# Tuning a minibinder against a pseudouridine synthase

The starting design is a helical minibinder of 92 residues, modelled against ribosomal large subunit pseudouridine synthase D from Deferribacterales. Every structure and binding effect described here is predicted by computation, not measured.

Target sequence: MEILFADNHVIAATKPAGIPTQPSDGHRDSFEESVKLWLKERDGKTGNVFLHALHRLDTPVSGAVLFAKTDKALSRLNASMRDKKHKKVYMAVVEGVFKNTSGTLKHYHSHMRFMAKVTDKPHEGSKEAVLTYEVKAVDGGRSLVEITLDTGRYHQIRSQFAHIGHPIFGDEKYGSKNRMDSGAIALHHYRMGFVHPVSKEFVTVVSPLPDVFPFSRFSDL

Starting design: SEEERRKRRNARRVRRIAQRLLRMLEAGNKDEVALADIVAKLRNLLRRYGTPEIYEILRELTKKMIAAAKKKGKSNSLIFAIERLREKAMEG

Computed backbone of the complex, before any changes:
């Protein structure tokens, strides 16, 4: 397990692709449970450990996840994260090559049962989904893209990039013709920041790109 | 051999990047996001290309990086990241 930052109040760790962030119906294995077990072993504890994720990554997505180790830390982090001072930066490998190497995607998004619906104009139940992107490198007809989220809608990055004809590598649900092992897609929560719940210091954590294809084609950059 | 030439190229690259990071820390560079990105890059290079030479390079340079980061009052999160890199370098 890769620990990005840890103290008495918070822990940030890299979630591997293919595991849910939190438990759900029918799925008791989760990254949150894995981090709880890691804490119990480190601290020699035998009872329950308080640990709650501040946000979720989709199961096939890898990268940084922030956890609160106390109820007080959880409350403070939830409050500070609502004002969007915490920047979330993703890295993705997408199919194709862009005409414009940077831009803003603004679409209308709704959550269907198992997918996101994205349109250029509002539809019933839709809300705005906004992100900015920058192409960092191109290799083999694929692009490494840095993505900054303004909103955090269900499958937002996956659906918005598919909508513009650049599906995330391995994201078969949204139109990729390629597959990655273990149900992964080439989307990684690369960098995030938060205001520490006690010291009030701004903390930045960076989760290194996974050493797997297709990310591995860009590790020399 | 081709393999040995490749290992030497990778080691030279890791040394260059690590020495650059050390110089930035010693100079008191204030862009902690850029510093954190370089630490993450070194972590990935160690994981992907780790050899005895690369482990040794990072064991020596991370010691200096931690000292420089502390002297220049870098954030606890940046120091933590460099310490994690050093822990991985000590495992080889």
């Amino acid at each position: 397990m890769e620990i990005l930052f840890a103290d008495n109040h918070v822990i940030a760790a890299t979630k591997p692709a293919g595991i849910p962030t939190q438990p759900s119906d029918g799925h008791r294995d989760s990254f949150e449970e894995s981090v709880k077990l890691w804490l119990k072993e480190r601290d020699g504890k035998t009872g329950n450990v308080f640990l709650h994720a501040l946000h979720r990554l989709d199961t096939p997505v890898s990268g940084a996840v922030l956890f609160a180790k106390t109820d007080k830390a959880l409350s403070r982090l939830n409050a500070s994260m609502r004002d969007k001072k915490h920047k979330k930066v993703y890295m993705a490998v997408v199919e194709g090559v862009f005409k414009n190497t940077s831009g803003t995607l603004k679409h209308y998004h709704s959550h269907m049962r198992f997918m996101a619906k994205v349109t250029d104009k509002p539809h019933e139940g839709s809300k705005e989904a906004v992100l900015t992107y920058e192409v960092k490198a191109v290799d083999g007809g694929r692009s490494l893209v840095e993505i900054t989220l303004d909103t955090g809608r269900y499958h937002q990055i996956r659906s918005q990039f598919a909508h513009i004809g650049h599906p995330i590598f391995g994201d078969e649900k949204y139109g990729s013709k390629n597959r990655m092992d273990s149900g992964a897609i080439a989307l990684h929560h690369y960098r995030m920041g938060f205001v520490h719940p006690v010291s009030k210091e701004f903390v930045t954590v960076v989760s290194p790109l996974p050493d797997v294809f297709p990310f591995s084609r860009f590790s020399d950059l | 051999s081709e393999e040995e030439r490749r290992k030497r190229r990778n080691a030279r690259r890791v040394r260059r990047i690590a020495q650059r990071l050390l110089r930035m820390l010693e100079a008191g560079n204030k862009d902690e996001v850029a510093l954190a990105d370089i630490v993450a890059k070194l972590r990935n290079l160690l994981r992907r290309y780790g050899t005895p030479e690369i482990y040794e390079i990072l064991r020596e340079l991370t010691k200096k990086m931690i000292a420089a980061a502390k002297k220049k009052g870098k954030s606890n999160s940046l120091i933590f990241a460099i310490e994690r890199l050093r822990e991985k370098a000590m495992e080889g």

The binder's helix 2 supplies most of the interface. It crosses the target's strand residues Tyr190, Arg191 and Val206, then follows the C-terminal stretch from Pro208 to Leu221. Helix 4 meets the target's N-terminal residues Ile3 to Ala6, while helix 1 reaches the target's Ser219 and Asp220.

Each candidate is made from, and compared with, the best design so far, called the reference. The starting design is the first reference.

## 1. Val33 to Trp and Arg47 to Trp

Q: On binder helix 2, Val33 rests against the target's Arg191, and Arg47 hydrogen-bonds to the backbone of the target's Leu209. What happens when both become tryptophan?

A: The candidate scores about level with the reference, which stays. Trp33 spreads across the target's Arg191, Met192, Gly193, Thr204 and Val206, while Trp47 trades the backbone bond for contact with Asp211. The binder's Asn44 now bonds to the Leu209 backbone, and its Ala36 meets Val206. Gains and losses may cancel, but the broader contact brings no net benefit.

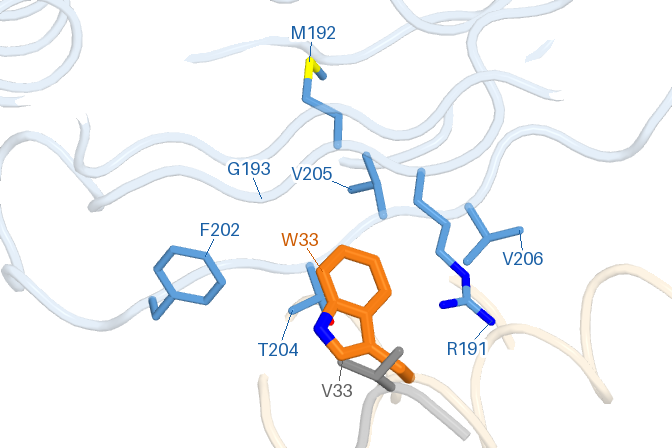
Val33 to Trp near the target's Arg191, Thr204 and Val206, with the old side chain gray, the new one orange and target residues blue. In every panel, a dashed line is a polar contact in that particular model; some don't hold up in repeat predictions, and the text doesn't count them.

## 2. Phe80 to Ile

Q: Phe80, on binder helix 4, lies against the target's Ile3, Leu4, Phe5 and Ala6. How does isoleucine, also hydrophobic, fare there?

A: It scores far below the reference and is dropped. The binder cannot be placed reliably, so there are no new contacts to read. A broad, flat ring probably covers this patch in a way that a smaller, branched side chain cannot.

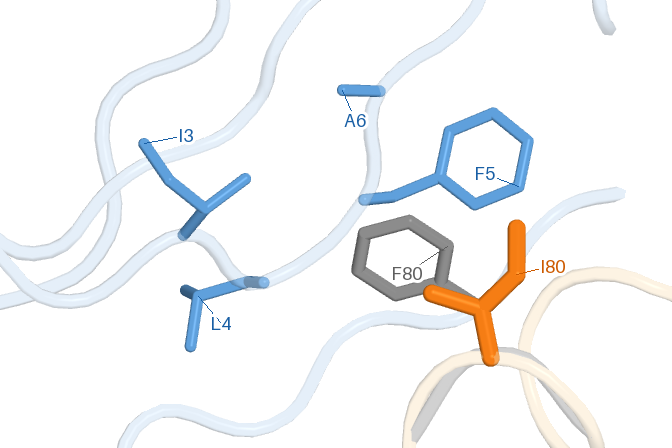
Phe80 to Ile, laid onto the earlier design's pose beside the target's Ile3, Leu4, Phe5 and Ala6.

## 3. Arg13 to Asn and Phe80 to Thr

Q: Arg13, on binder helix 1, forms a salt bridge with the target's Asp220 and bonds to the backbone there and at Ser219. Binder Phe80 covers the N-terminal patch. What if they become asparagine and threonine, respectively?

A: The pair is computed to be strongly unfavorable and is not kept. No dependable bound arrangement emerges. Given the isoleucine result, losing the ring could be explanation enough, although this candidate does not separate the mutations.

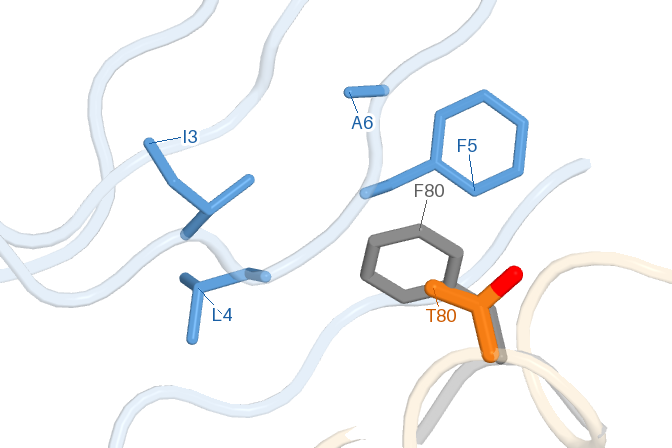
Phe80 to Thr, with target residues Ile3 through Ala6.

## 4. Ala40 to Met and Lys41 to Leu

Q: Midway along binder helix 2, Ala40 sits against the target's Val206 and Pro208, and Lys41 hydrogen-bonds to the backbone of its Leu221. What follows from methionine at 40 and leucine at 41?

A: This candidate scores far below the reference and is set aside, its position on the target uncertain. Methionine may crowd a closely fitting spot, and a leucine side chain cannot donate lysine's hydrogen bond. Either mutation, or both, could be responsible.

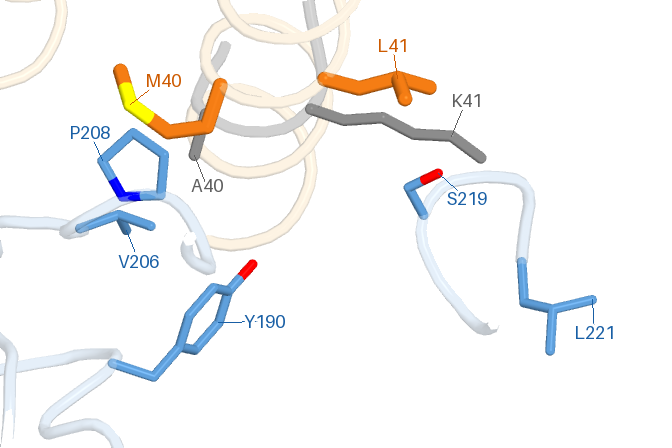
Ala40 to Met and Lys41 to Leu near the target's Val206, Pro208 and Leu221.

## 5. Asp37 to Glu

Q: Asp37, on binder helix 2, touches and hydrogen-bonds to the target's Tyr190 and forms a salt bridge with its Arg191. What does lengthening the acid by one methylene group do?

A: The mutation is computed to be strongly favorable, and this candidate becomes the reference. Glu37 keeps the salt bridge and the Tyr190 contact, gives up the hydrogen bond, and reaches the target's Val206. The longer chain likely adds nonpolar contact while still pairing with Arg191, apparently outweighing its closeness to the like charge of the target's Glu146.

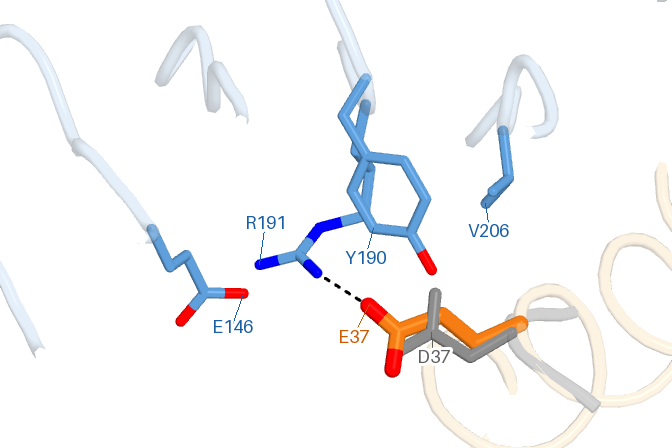
Asp37 to Glu among the target's Glu146, Tyr190, Arg191 and Val206.

## 6. Glu37 to Ser

Q: Binder Glu37 engages the target's Tyr190, Arg191 and Val206 but lies near the acidic Glu146. How does a small, neutral serine compare?

A: Serine scores far below glutamate, which stays. Ser37 only grazes Tyr190, Arg191 and Val206. Any relief from charge repulsion seems minor beside the loss of both packing and the salt bridge.

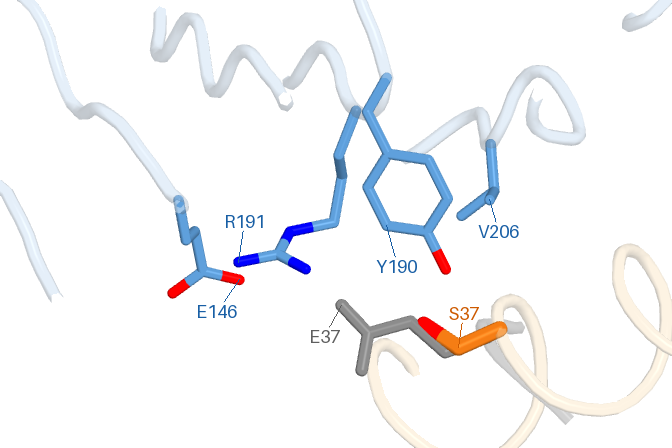
Glu37 to Ser beside the target's Glu146, Tyr190, Arg191 and Val206.

## 7. Glu37 to Tyr and Arg47 to Glu

Q: Binder Glu37 pairs with the target's Arg191, and binder Arg47 bonds to the target's Leu209 backbone. What comes of a tyrosine at 37 together with a glutamate at 47?

A: The combination is computed to be strongly unfavorable, so the reference stands. The modelled complex is too uncertain to interpret. Tyrosine gives up the charge that pairs with Arg191, and Glu47 might repel the target's Glu2 and Asp211, but neither effect is isolated.

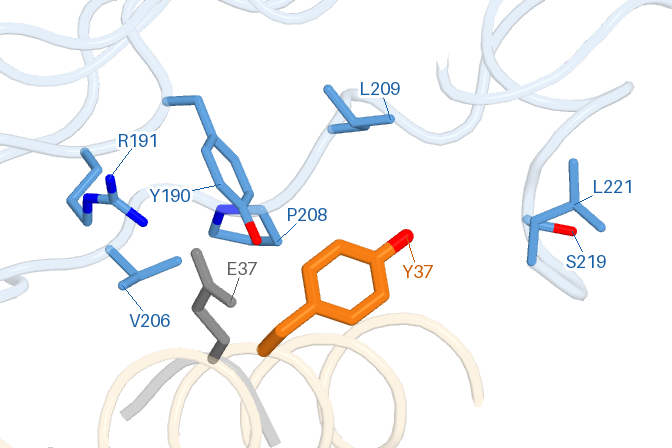
Glu37 to Tyr, with target residues including Tyr190, Arg191 and Val206.

## 8. Asn44 to Tyr

Q: Asn44, on binder helix 2, makes only glancing contact with the target's Pro208, Leu209, Asp211 and Ser219. What does tyrosine do here?

A: It scores far above the reference and is carried forward. Tyr44 settles against Leu209, Asp211 and Ser219. The binder's Arg13 and Lys41 gain bonds to the Ser219 backbone, while its Arg48 loses packing with the target's Ser216 and its Tyr49 loses a bond to the target's Asp220. The ring probably fills space that asparagine leaves open, and its hydroxyl suits the partly polar surroundings.

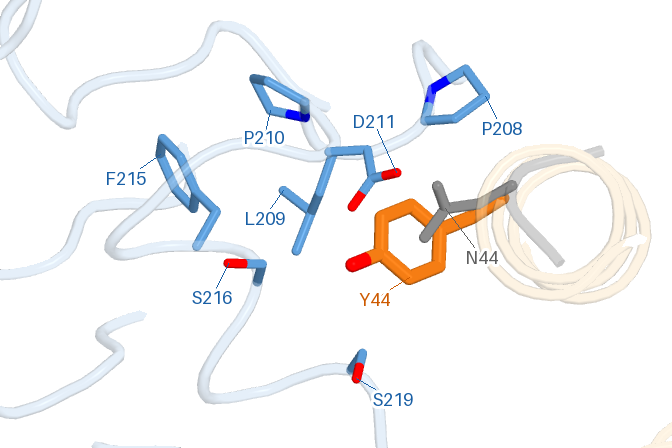
Asn44 to Tyr near the target's Leu209, Pro210, Asp211 and Ser219.

## 9. Arg13 to Leu and Arg84 to Gln

Q: In the current reference, binder Arg13 touches the target's Asp220 and bonds to the backbone from Ser219 to Leu221. Arg84, on binder helix 4, just brushes the target's Met1 and Ile3. What if they become leucine and glutamine, respectively?

A: Together they are computed to be favorable, and both enter the reference. Leu13 has only faint contact with Asp220, as does Gln84 with Ile3. Elsewhere, binder Tyr44 adds contact with the target's Pro210, and binder Tyr49 regains its bond to Asp220. The mutated residues' own contacts do not explain the gain. Helix 2 may seat better, but neither mutation can be credited alone.

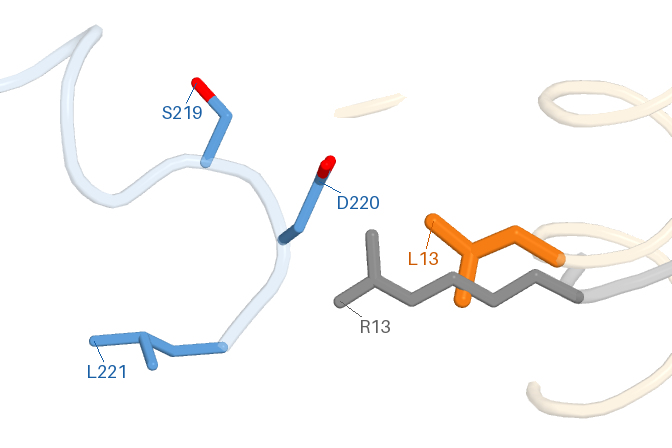
Arg13 to Leu beside the target's Ser219, Asp220 and Leu221.

## 10. Asn76 to Ser

Q: Asn76, on binder helix 4, lightly touches the target's Phe5 and Glu201. What is the effect of the smaller serine?

A: The mutation is computed to be roughly neutral and is not adopted. Ser76 retains only a slight touch on Phe5, suggesting that this position contributes little to the interface.

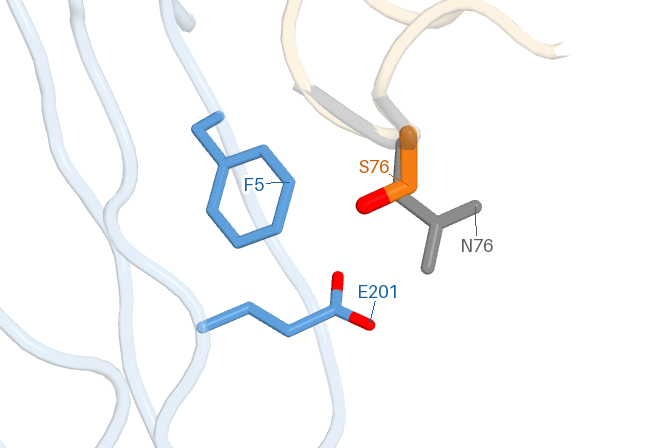
Asn76 to Ser near the target's Phe5 and Glu201.

## 11. Asn76 to Pro

Q: Proline restricts the backbone and lacks an amide hydrogen. How does it fare in place of binder Asn76, at the fringe of the target's Phe5 and Glu201?

A: The candidate scores about even with the reference, so Asn76 remains. Pro76 also just skims Phe5. Proline is often tolerated near the start of a helix, which may be why it carries no clear cost here.

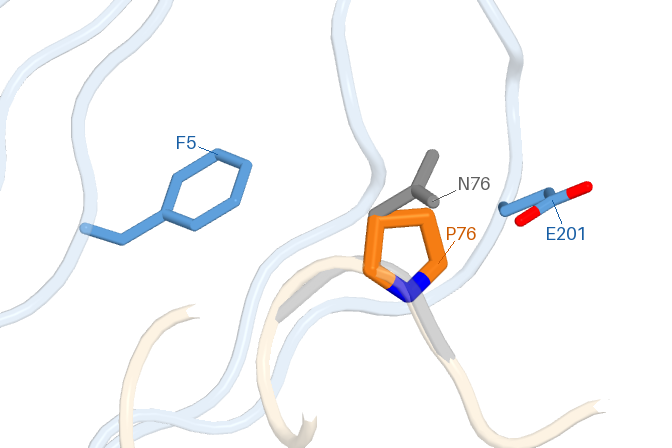
Asn76 to Pro, with the target's Phe5 and Glu201.

## 12. Arg43 to Gly

Q: Arg43, on binder helix 2, lies against the target's Glu2 and Pro208 and forms a salt bridge with Glu2. What happens when glycine removes the side chain?

A: The result scores below the reference, and Arg43 is retained. Gly43 makes no lasting contact with the target. The lost salt bridge and packing are likely causes, and glycine's flexibility may also weaken the helix.

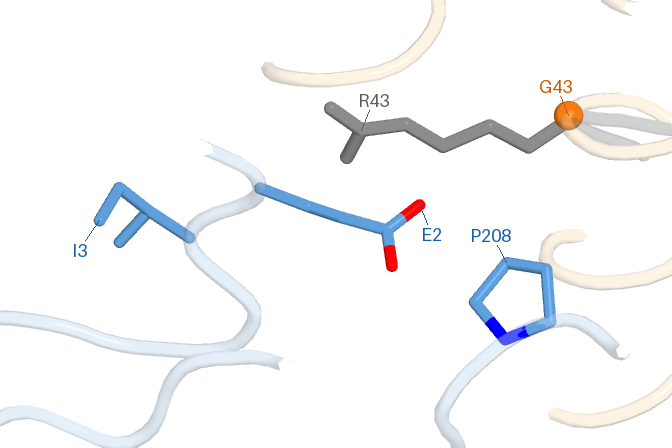
Arg43 to Gly beside the target's Glu2, Ile3 and Pro208.

## 13. Glu37 to Met

Q: Binder Glu37 leans on the target's Tyr190 and Val206 and pairs with its Arg191, close to Glu146. How does methionine, with similar reach and no charge, compare?

A: Methionine is computed to be unfavorable and is not kept. It contacts Tyr190, Arg191 and Val206 but forms no salt bridge. Binder Tyr44 also loses its contact with the target's Pro210 and its hydrogen bond to Ser219. Taken with aspartate and serine, this suggests that position 37 benefits from both reach and negative charge.

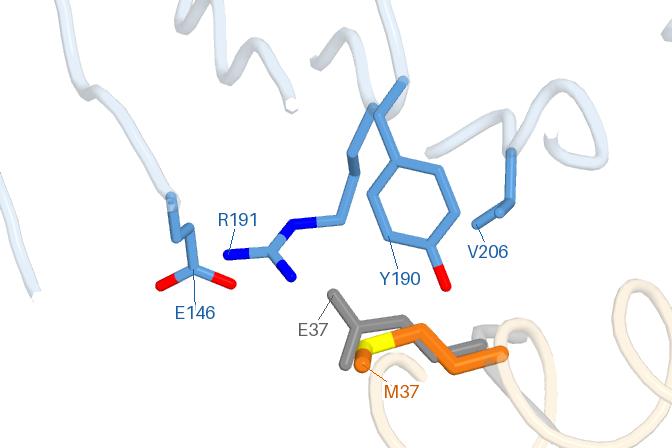
Glu37 to Met among the target's Glu146, Tyr190, Arg191 and Val206.

## 14. Ala40 to Leu

Q: Binder Ala40 faces the target's nonpolar Val206 and Pro208. What does leucine, a larger nonpolar residue, do as the only mutation?

A: This candidate scores far below the reference, and alanine stays. No trustworthy placement of the binder is found. The helix probably passes too close to the target to admit leucine, which would also fit the earlier candidate containing Met40.

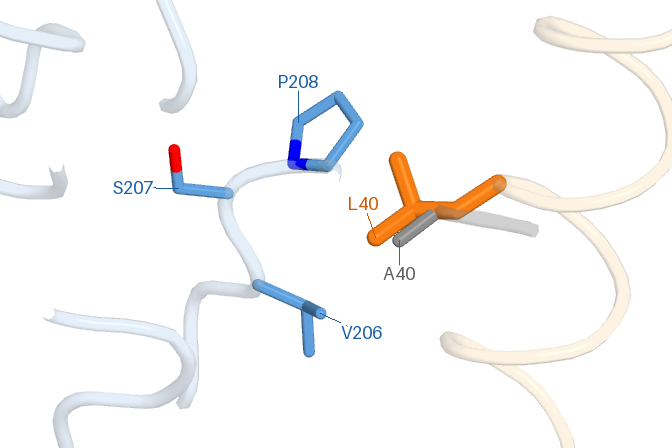
Ala40 to Leu near the target's Val206, Ser207 and Pro208.

## 15. Arg47 to Asn

Q: In the reference, binder Arg47 forms a salt bridge with the target's Glu2 and bonds to the backbone of its Leu209. What follows from a shorter, neutral asparagine?

A: The two designs score about the same, and the reference is unchanged. Asn47 scarcely reaches the target's Glu2 and Asp211. The contacts do not explain why losing these bonds costs so little, though exposed polar interactions often add little because water competes for them.

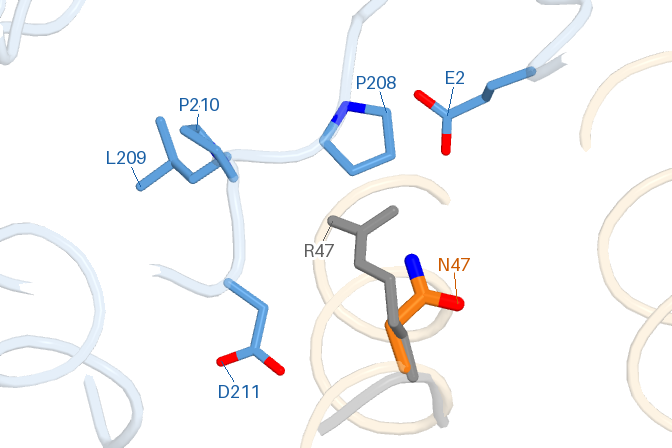
Arg47 to Asn near the target's Glu2, Leu209 and Asp211.

## The best design and what the predictions favor

Candidate 9 is the best of the series. It carries Arg13 to Leu, Asp37 to Glu, Asn44 to Tyr and Arg84 to Gln, scores far above the starting design, and has a confidently predicted interface.

Final design: SEEERRKRRNARLVRRIAQRLLRMLEAGNKDEVALAEIVAKLRYLLRRYGTPEIYEILRELTKKMIAAAKKKGKSNSLIFAIEQLREKAMEG

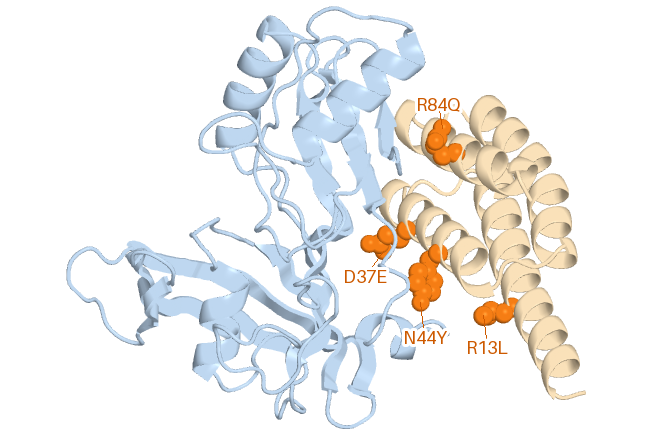
The whole final complex, with the target pale blue, the binder pale orange and the side chains that differ from the start as orange spheres.

The predictions favor a binder whose helix 2 fits closely along the target. Position 37 does best with glutamate, which reaches the target's Val206 while pairing with Arg191. Position 40 favors a small alanine against the target's Val206 and Pro208, and position 44 a tyrosine across its Leu209 to Asp211 loop. Binder Arg43 is worth keeping opposite the target's Glu2, as is the aromatic Phe80 of helix 4 over the target's Ile3 to Ala6.

The binder's Lys41, Arg48 and Tyr49 add polar contacts with the target's C-terminal stretch, though none is tested alone. Binder position 76 tolerates serine or proline, position 47 tolerates asparagine, and the arginines at 13 and 84 can be replaced together. The predictions advise against adding bulk at 40, shortening or neutralizing the acid at 37, placing glycine at 43, or trading the ring at 80 for a smaller, branched side chain.